Biochemist: The target is a polyketide cyclase from Pseudomonadota, possibly just one domain of it.

Target sequence: MGNMNLKIQRDFDFPIARVWDVLGDFGNIGWGAPGIQVDQIGTGPGMTRRLHMPGMEPIDEVLEAIDHSARRFSYTIPRGMPMPITNYRAEVELESLGDDRCRVHWGAVGDATGDFTGEQAAEILNGAYAQMLDALNAHLSQG

Starting minibinder: PIDLSRLATGGIEKIYNRVLERIEEAESKEEAIAFLEYMIDEVEEYARENGDNSPEIRLLLKMLRRLLEYVRQ

Modelled complex:
Amino acid sequence: MGNMNLKIQRDFDFPIARVWDVLGDFGNIGWGAPGIQVDQIGTGPGMTRRLHMPGMEPIDEVLEAIDHSARRFSYTIPRGMPMPITNYRAEVELESLGDDRCRVHWGAVGDATGDFTGEQAAEILNGAYAQMLDALNAHLSQG
Amino acid sequence: PIDLSRLATGGIEKIYNRVLERIEEAESKEEAIAFLEYMIDEVEEYARENGDNSPEIRLLLKMLRRLLEYVRQ
């Protein structure tokens, strides 16, 4: 296990199936990456969502595994990771809290790079995760 | 207007995206460069004035400097 570890959770006031319809559609990340060109390469495990940001090489996020019945998926970022982390692997899992609520669990491991410690890299990742979950909530609230 | 007070709370992606939007609105390469140089100075001054050398600020500055190099070519 690398020196960067993060595990967070957040509750949503939406049925678990609605949240999974968004998160389990791996190639559709526009709700969390507005204004970013995203290419979907392939389908199912092994597929890539490639995010293009001006001035940076593309970010390749690769679906490792997905289980729709357990509402869980894992992914890696083999190329283009903008944060000071290599060997990044993340897992997302949903937990029902009743008919109208659920909990998103989001964890990751990796190795901090550059002059960042594992704790510092995890702090950066935590902020990015919080921002993504805020975007998810906003997206779900619209419709 | 870009709100730097959010840097300590994990807002670097929002700030970077706002910078990208402003770069896309620039009327010239020179205007985009000037804006990026201004933003880097503002982030550095914010960090200095608030005694804040968080890893998020360090990463944001690295990203902005990289973007500046991209725009300059």

All structures and outcomes here are computed rather than measured, with each mutation's effect inferred from the predicted interface.

The first candidate has M to F at position 63, in binder helix 4, where the methionine makes no steady target contact. Is it predicted to bind worse?

Structural biologist: Yes, worse. The complex can no longer be modelled with confidence. The rigid ring may not fit these surroundings.

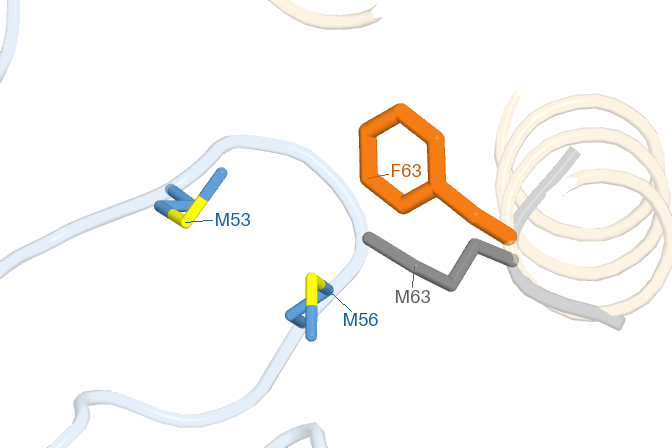
M to F at position 63, overlaid on the starting pose near target M53 and M56, with the old side chain gray, the new one orange and target residues blue. Here and below, any dashes link polar atoms that lie close in one sampled model; the text counts only contacts that most of the models share.

Biochemist: Binder Y16, in helix 2, packs against target M53 and M56. How should Y to K at position 16 affect complex formation?

Structural biologist: Complex formation is predicted to be disfavoured, with no reliable pose. Methionines pack well against aromatic rings, and a charged, flexible lysine is probably a poor substitute.

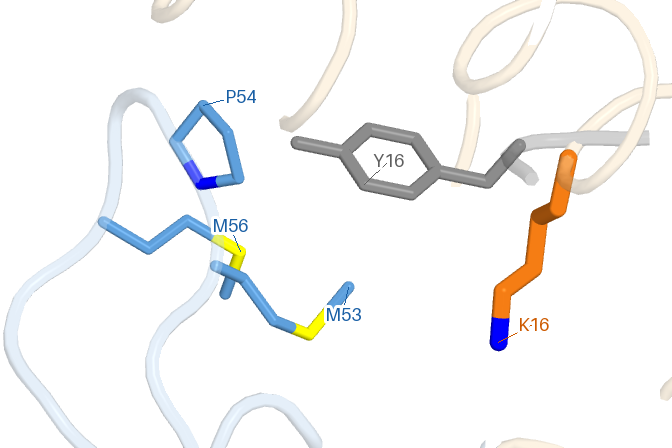
Y to K at position 16, overlaid on the starting pose near target M53, P54 and M56.

Biochemist: Binder E27 sits in a loop, without steady target contact. Would you class E to D at position 27 as affinity-enhancing, affinity-reducing or neutral?

Structural biologist: Neutral, by prediction. Aspartate keeps the charge and likewise stays clear of the target.

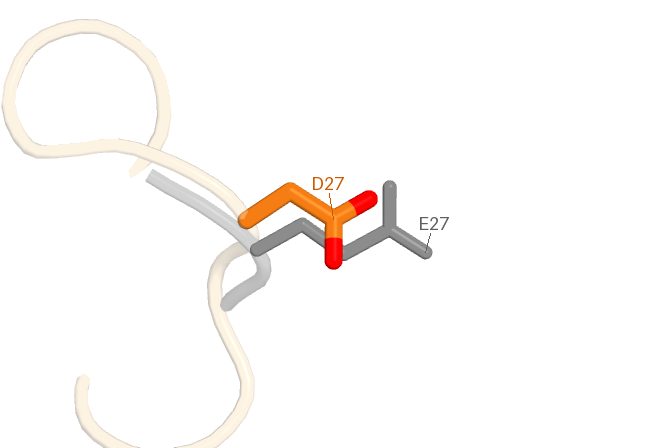
E to D at position 27, with no target residue close enough to draw.

Biochemist: Would I regret ordering Y to I at position 16, replacing the ring that lies against target M53 and M56?

Structural biologist: Probably; predicted binding gets worse, and the binder's placement becomes uncertain. Hydrophobicity alone seems insufficient, perhaps because isoleucine lacks tyrosine's reach and flat face.

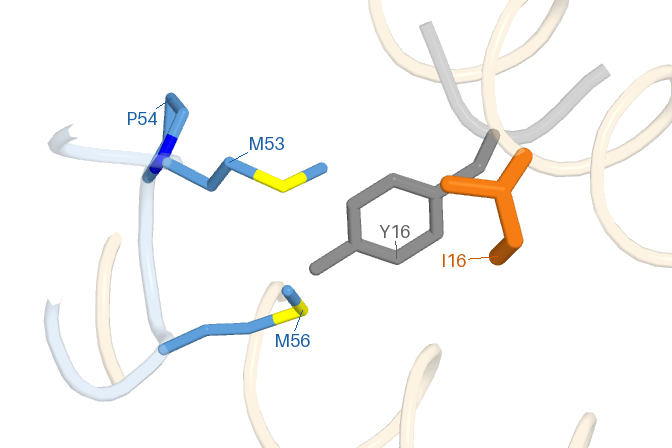
Y to I at position 16, near target M53, P54 and M56.

Biochemist: Binder N17, in helix 2, only grazes target I36 and M53. Is N to D at position 17 expected to bind worse?

Structural biologist: Yes, worse, with no dependable pose. The shape hardly changes, so the likely cost is a negative charge beside nonpolar side chains, or the loss of a hydrogen-bond donor.

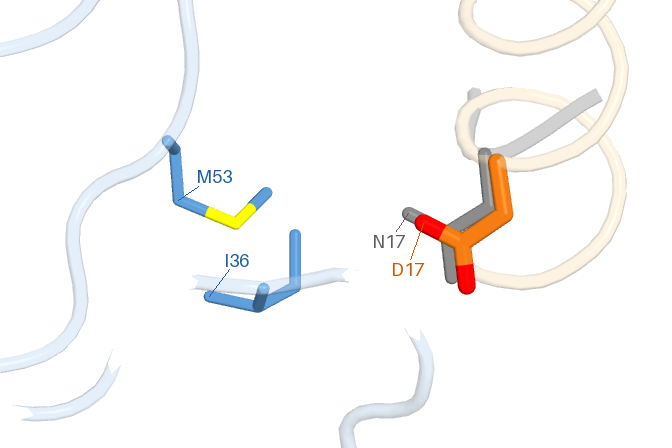
N to D at position 17, near target I36 and M53.

Biochemist: What does Y to L at position 16, the tyrosine on target M53 and M56, do to complex formation?

Structural biologist: It is predicted to be disfavoured, again without a trustworthy pose. Lysine, isoleucine and leucine all fall short, suggesting that the ring, its hydroxyl or both matter.

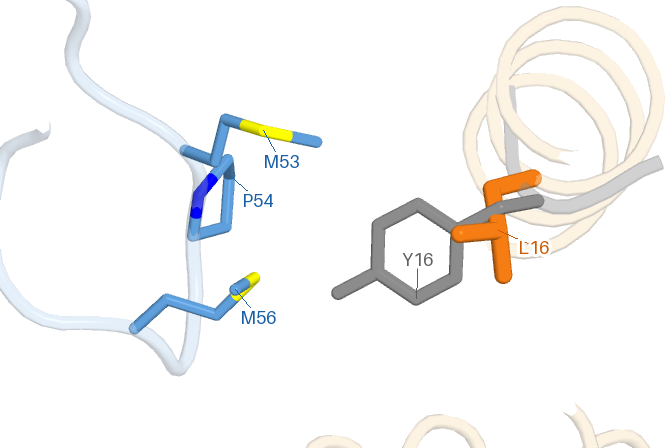
Y to L at position 16, overlaid on the starting pose near target M53, P54 and M56.

Biochemist: Binder I57, in helix 4, has no steady target contact. How would you classify I to V at position 57?

Structural biologist: Neutral for predicted affinity. Valine makes no steady contact either, so the missing methyl group apparently matters little.

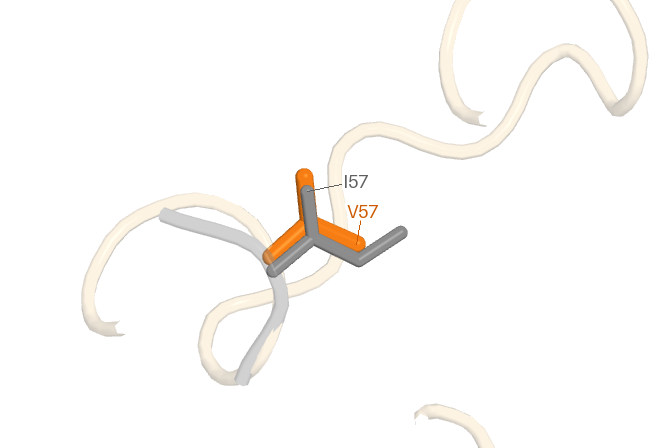
I to V at position 57, with no target residue close enough to draw.

Biochemist: Binder Y70, in helix 4, rests on target G55. Is Y to S at position 70 an order I'd regret?

Structural biologist: Probably; binding is predicted to weaken, and no convincing arrangement emerges. Glycine leaves backbone exposed for a ring to lie on, and serine is presumably too small to cover it.

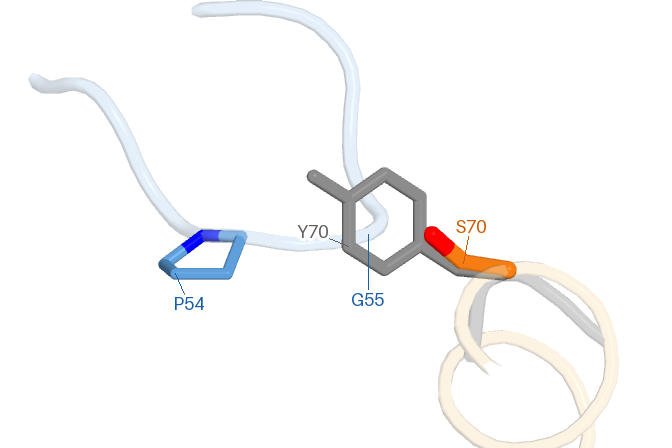
Y to S at position 70, overlaid on the starting pose near target P54 and G55.

Biochemist: Binder R66, in helix 4, brushes target G55 and M56. Will R to I at position 66 bind worse in the model?

Structural biologist: Yes, worse, and the pose becomes unreliable. Such light contacts explain little, though a side chain branching near the backbone might crowd the target's loop.

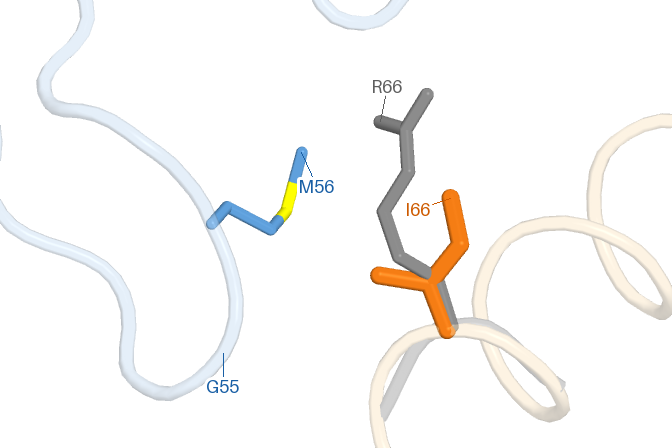
R to I at position 66, near target G55 and M56.

Biochemist: This candidate combines E to F at position 13, in helix 2, M to F at position 63, and R to G at position 66. Binder E13 and M63 lack steady contacts, while R66 skims target G55 and M56. What happens to complex formation?

Structural biologist: It is predicted to be strongly favoured, and this becomes the current lead. Binder F13 packs on target P82, M83, I124 and A128, binder F63 on target M56 and P82, and binder G66 just touches target G55.

The pose shifts. Binder K14 gains a backbone hydrogen bond to target Q131, and binder L67 meets target P54. Binder P55 leaves target E123 and I124, and binder R58 loses its hydrogen bond to the backbone of target D115.

Plausibly the two rings cover a hydrophobic patch while glycine makes room. No single mutation can take the credit, and F63 alone was unfavourable, so context matters.

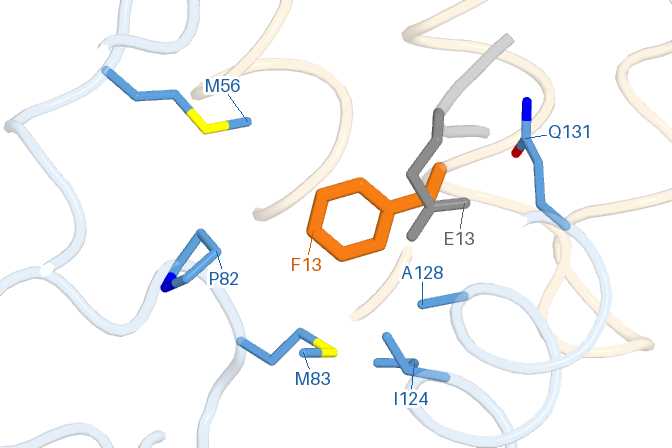
E to F at position 13, near target M56, P82, M83, I124, A128 and Q131.

Biochemist: In the current lead, binder P55, in helix 4, packs on target F116. Where would you class P to I at position 55?

Structural biologist: Strongly affinity-reducing, the prediction says. Isoleucine still touches target F116, so the contacts don't explain it. Proline may help shape the start of the helix.

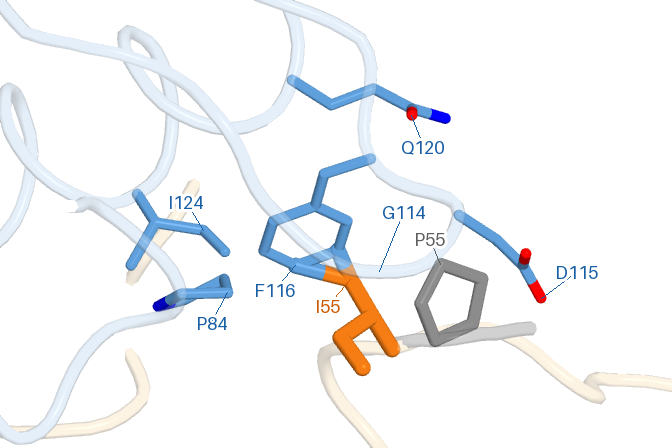
P to I at position 55, near target P84, G114, D115, F116, Q120 and I124.

Biochemist: Binder L59, in helix 4, now also packs on target F116. Would I regret L to V at position 59?

Structural biologist: Probably; expected binding gets worse, although valine touches both target P84 and F116. Its shorter, beta-branched shape may fit less snugly and suits a helix less well.

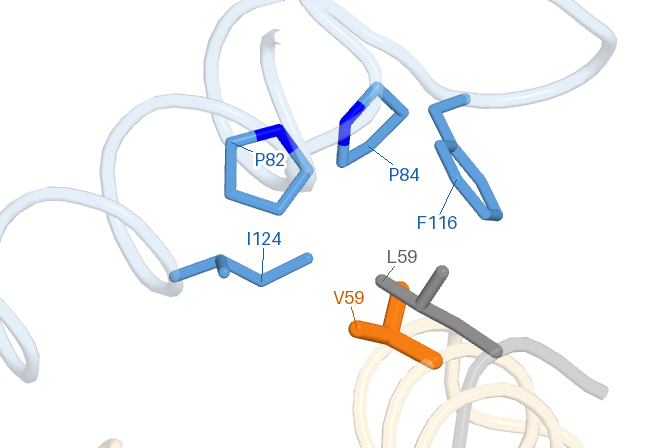
L to V at position 59, near target P82, P84, F116 and I124.

Biochemist: Binder K14, in helix 2, has that backbone hydrogen bond to target Q131. Is K to Y at position 14 predicted to bind worse?

Structural biologist: No, better, and it becomes the current lead. Tyrosine packs on target Q131, while binder N17, L20 and E21 gain contact with target P34. The ring may help seat helix 2 against both sites.

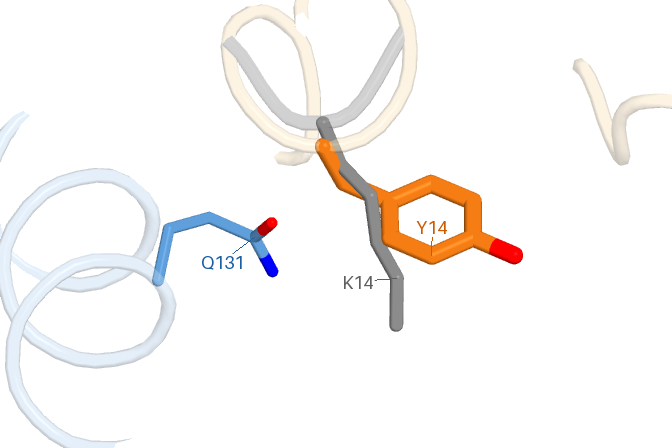
K to Y at position 14, near target Q131.

Biochemist: How does complex formation respond to L to M at position 59, the leucine against target F116?

Structural biologist: It is predicted to be strongly disfavoured, with no credible pose. Methionine is hydrophobic too, but longer and more flexible, so this site appears sensitive to shape.

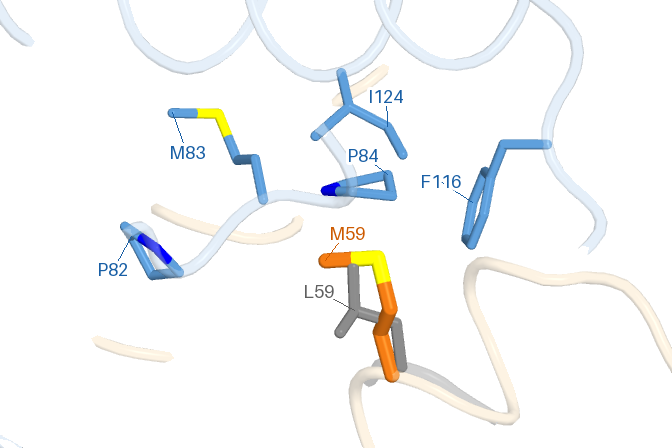
L to M at position 59, near target P82, M83, P84, F116 and I124.

Biochemist: Take E to H at position 24, L to F at position 59, and L to H at position 67 together. Binder E24, in helix 2, grazes target P34 and G35, while in helix 4, L59 packs on target F116 and L67 on target P54. Enhancing, reducing or neutral?

Structural biologist: Strongly affinity-reducing in the model, which cannot place the binder confidently. Phenylalanine may crowd position 59, and histidine may be too polar at 67, but the three effects can't be separated.

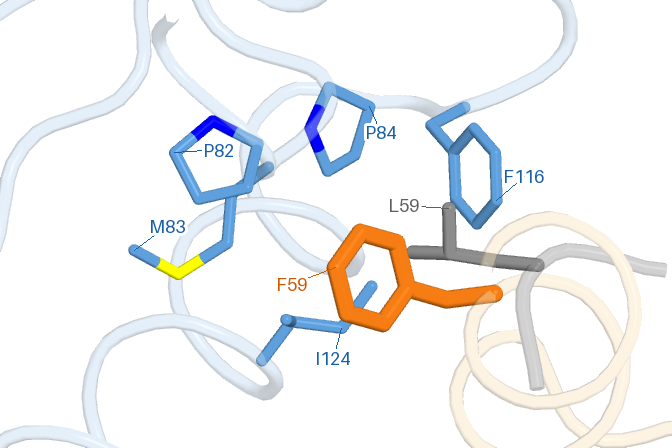
L to F at position 59, near target P82, M83, P84, F116 and I124.

Biochemist: In the current lead, binder P55 touches both target D115 and F116. Would I regret P to I at position 55 in this background?

Structural biologist: Probably; predicted binding gets worse. Isoleucine keeps both contacts, but binder E56 loses its packing on target F116 and its hydrogen bond to target Q120. It moves against target I124 and near the like charge of target E123. Proline may therefore help position its neighbour.

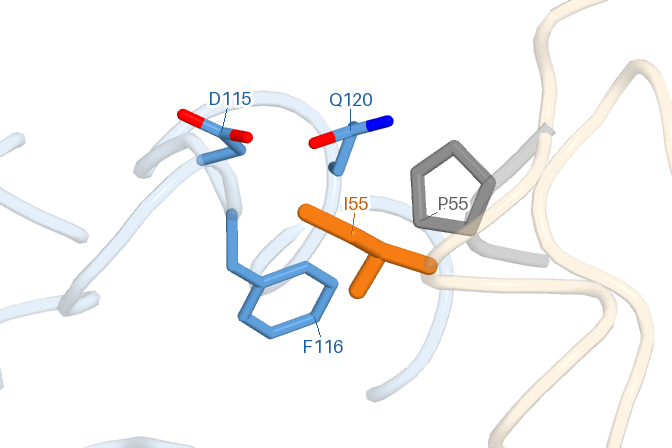
P to I at position 55, near target D115, F116 and Q120.

Biochemist: Binder F13 packs on target P82, M83 and A128. Is F to Y at position 13 expected to bind worse?

Structural biologist: Yes, worse. Tyrosine keeps target M83 and A128 but trades P82 for I124. Its hydroxyl probably suits this nonpolar patch poorly, displacing the ring.

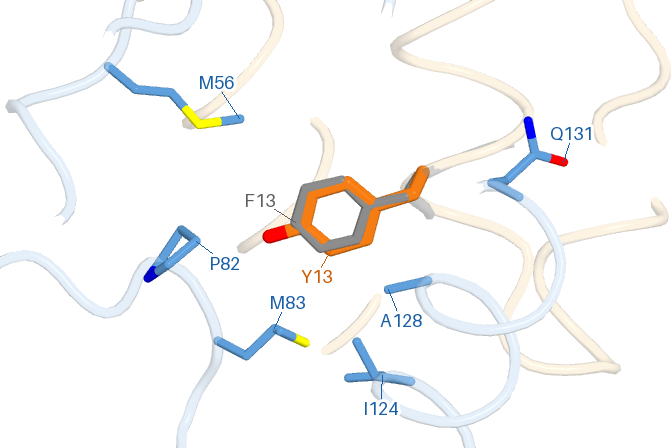
F to Y at position 13, near target M56, P82, M83, I124, A128 and Q131.

Biochemist: Binder L20, in helix 2, contacts target P34 and P54. What do you predict for complex formation with L to V at position 20?

Structural biologist: It is predicted to be favoured, making this the current lead. Valine keeps only target P34, but binder F13 gains target M53 and M56. The smaller side chain may let the helix settle closer.

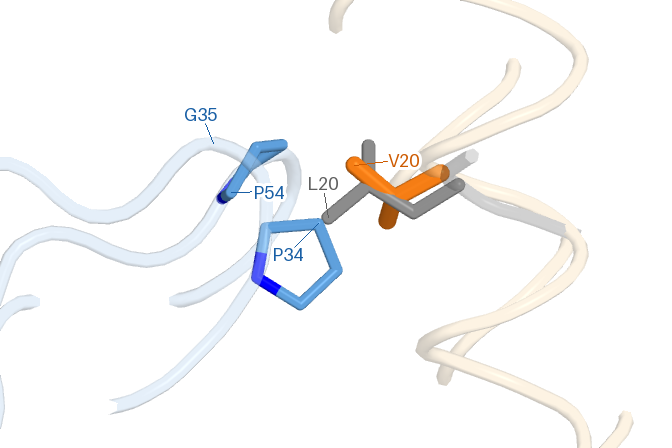
L to V at position 20, near target P34, G35 and P54.

Biochemist: Binder R18, in helix 2, hydrogen-bonds to target Q131. How would you classify R to H at position 18?

Structural biologist: Affinity-reducing, by prediction. Histidine makes no steady target contact, probably because it is too short, and binder F13 loses target M53.

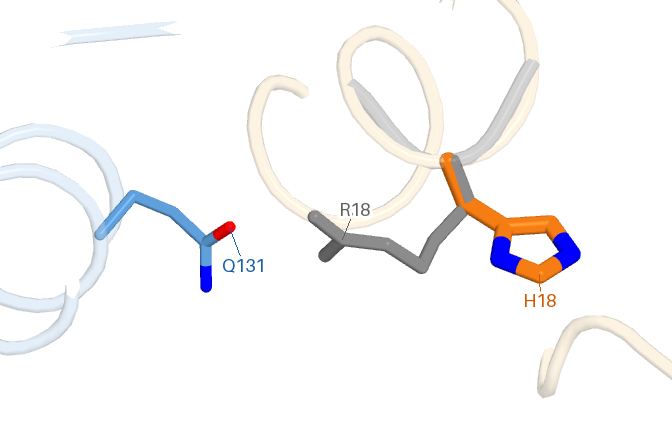
R to H at position 18, near target Q131.

Biochemist: Which design comes out best overall?

Structural biologist: The current lead, which carries F13, Y14, V20, F63 and G66. It is predicted to bind far better than the start, through a confidently modelled interface.

Its sequence is: PIDLSRLATGGIFYIYNRVVERIEEAESKEEAIAFLEYMIDEVEEYARENGDNSPEIRLLLKFLRGLLEYVRQ

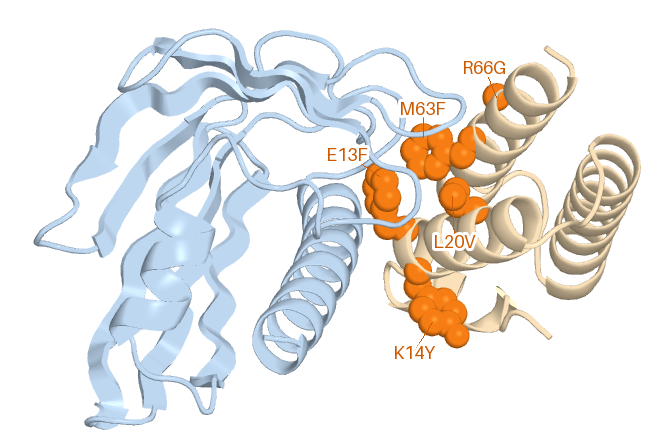
The whole final complex, with the target pale blue, the binder pale orange and side chains that differ from the start as orange spheres.

Biochemist: What does this target want from a binder?

Structural biologist: The predictions favour aromatic rings against its methionines and prolines. Binder F13 spans target M53, M56, P82, M83 and A128, with binder F63 alongside, favoured only in company with F13 and G66. Binder Y16 covers target M53 and M56 and hydrogen-bonds to the backbone of target P54, while binder L67 and Y70 rest on that same loop.

Around this core, they favour the binder's tyrosine at 14, neutral asparagine at 17 and long arginine at 18 against target Q131, and a compact valine at 20 against target P34. Target F116 is best matched by the binder's proline at 55 and leucine at 59, with binder R58 forming a salt bridge to target D115 nearby.

They disfavour an added hydroxyl at binder position 13, non-aromatic replacements at 16 or 70, negative charge at 17, a shorter side chain at 18, isoleucine at 55 or 66, and even similarly hydrophobic substitutes at 59. Conservative mutations away from the interface, at 27 and 57, make little predicted difference.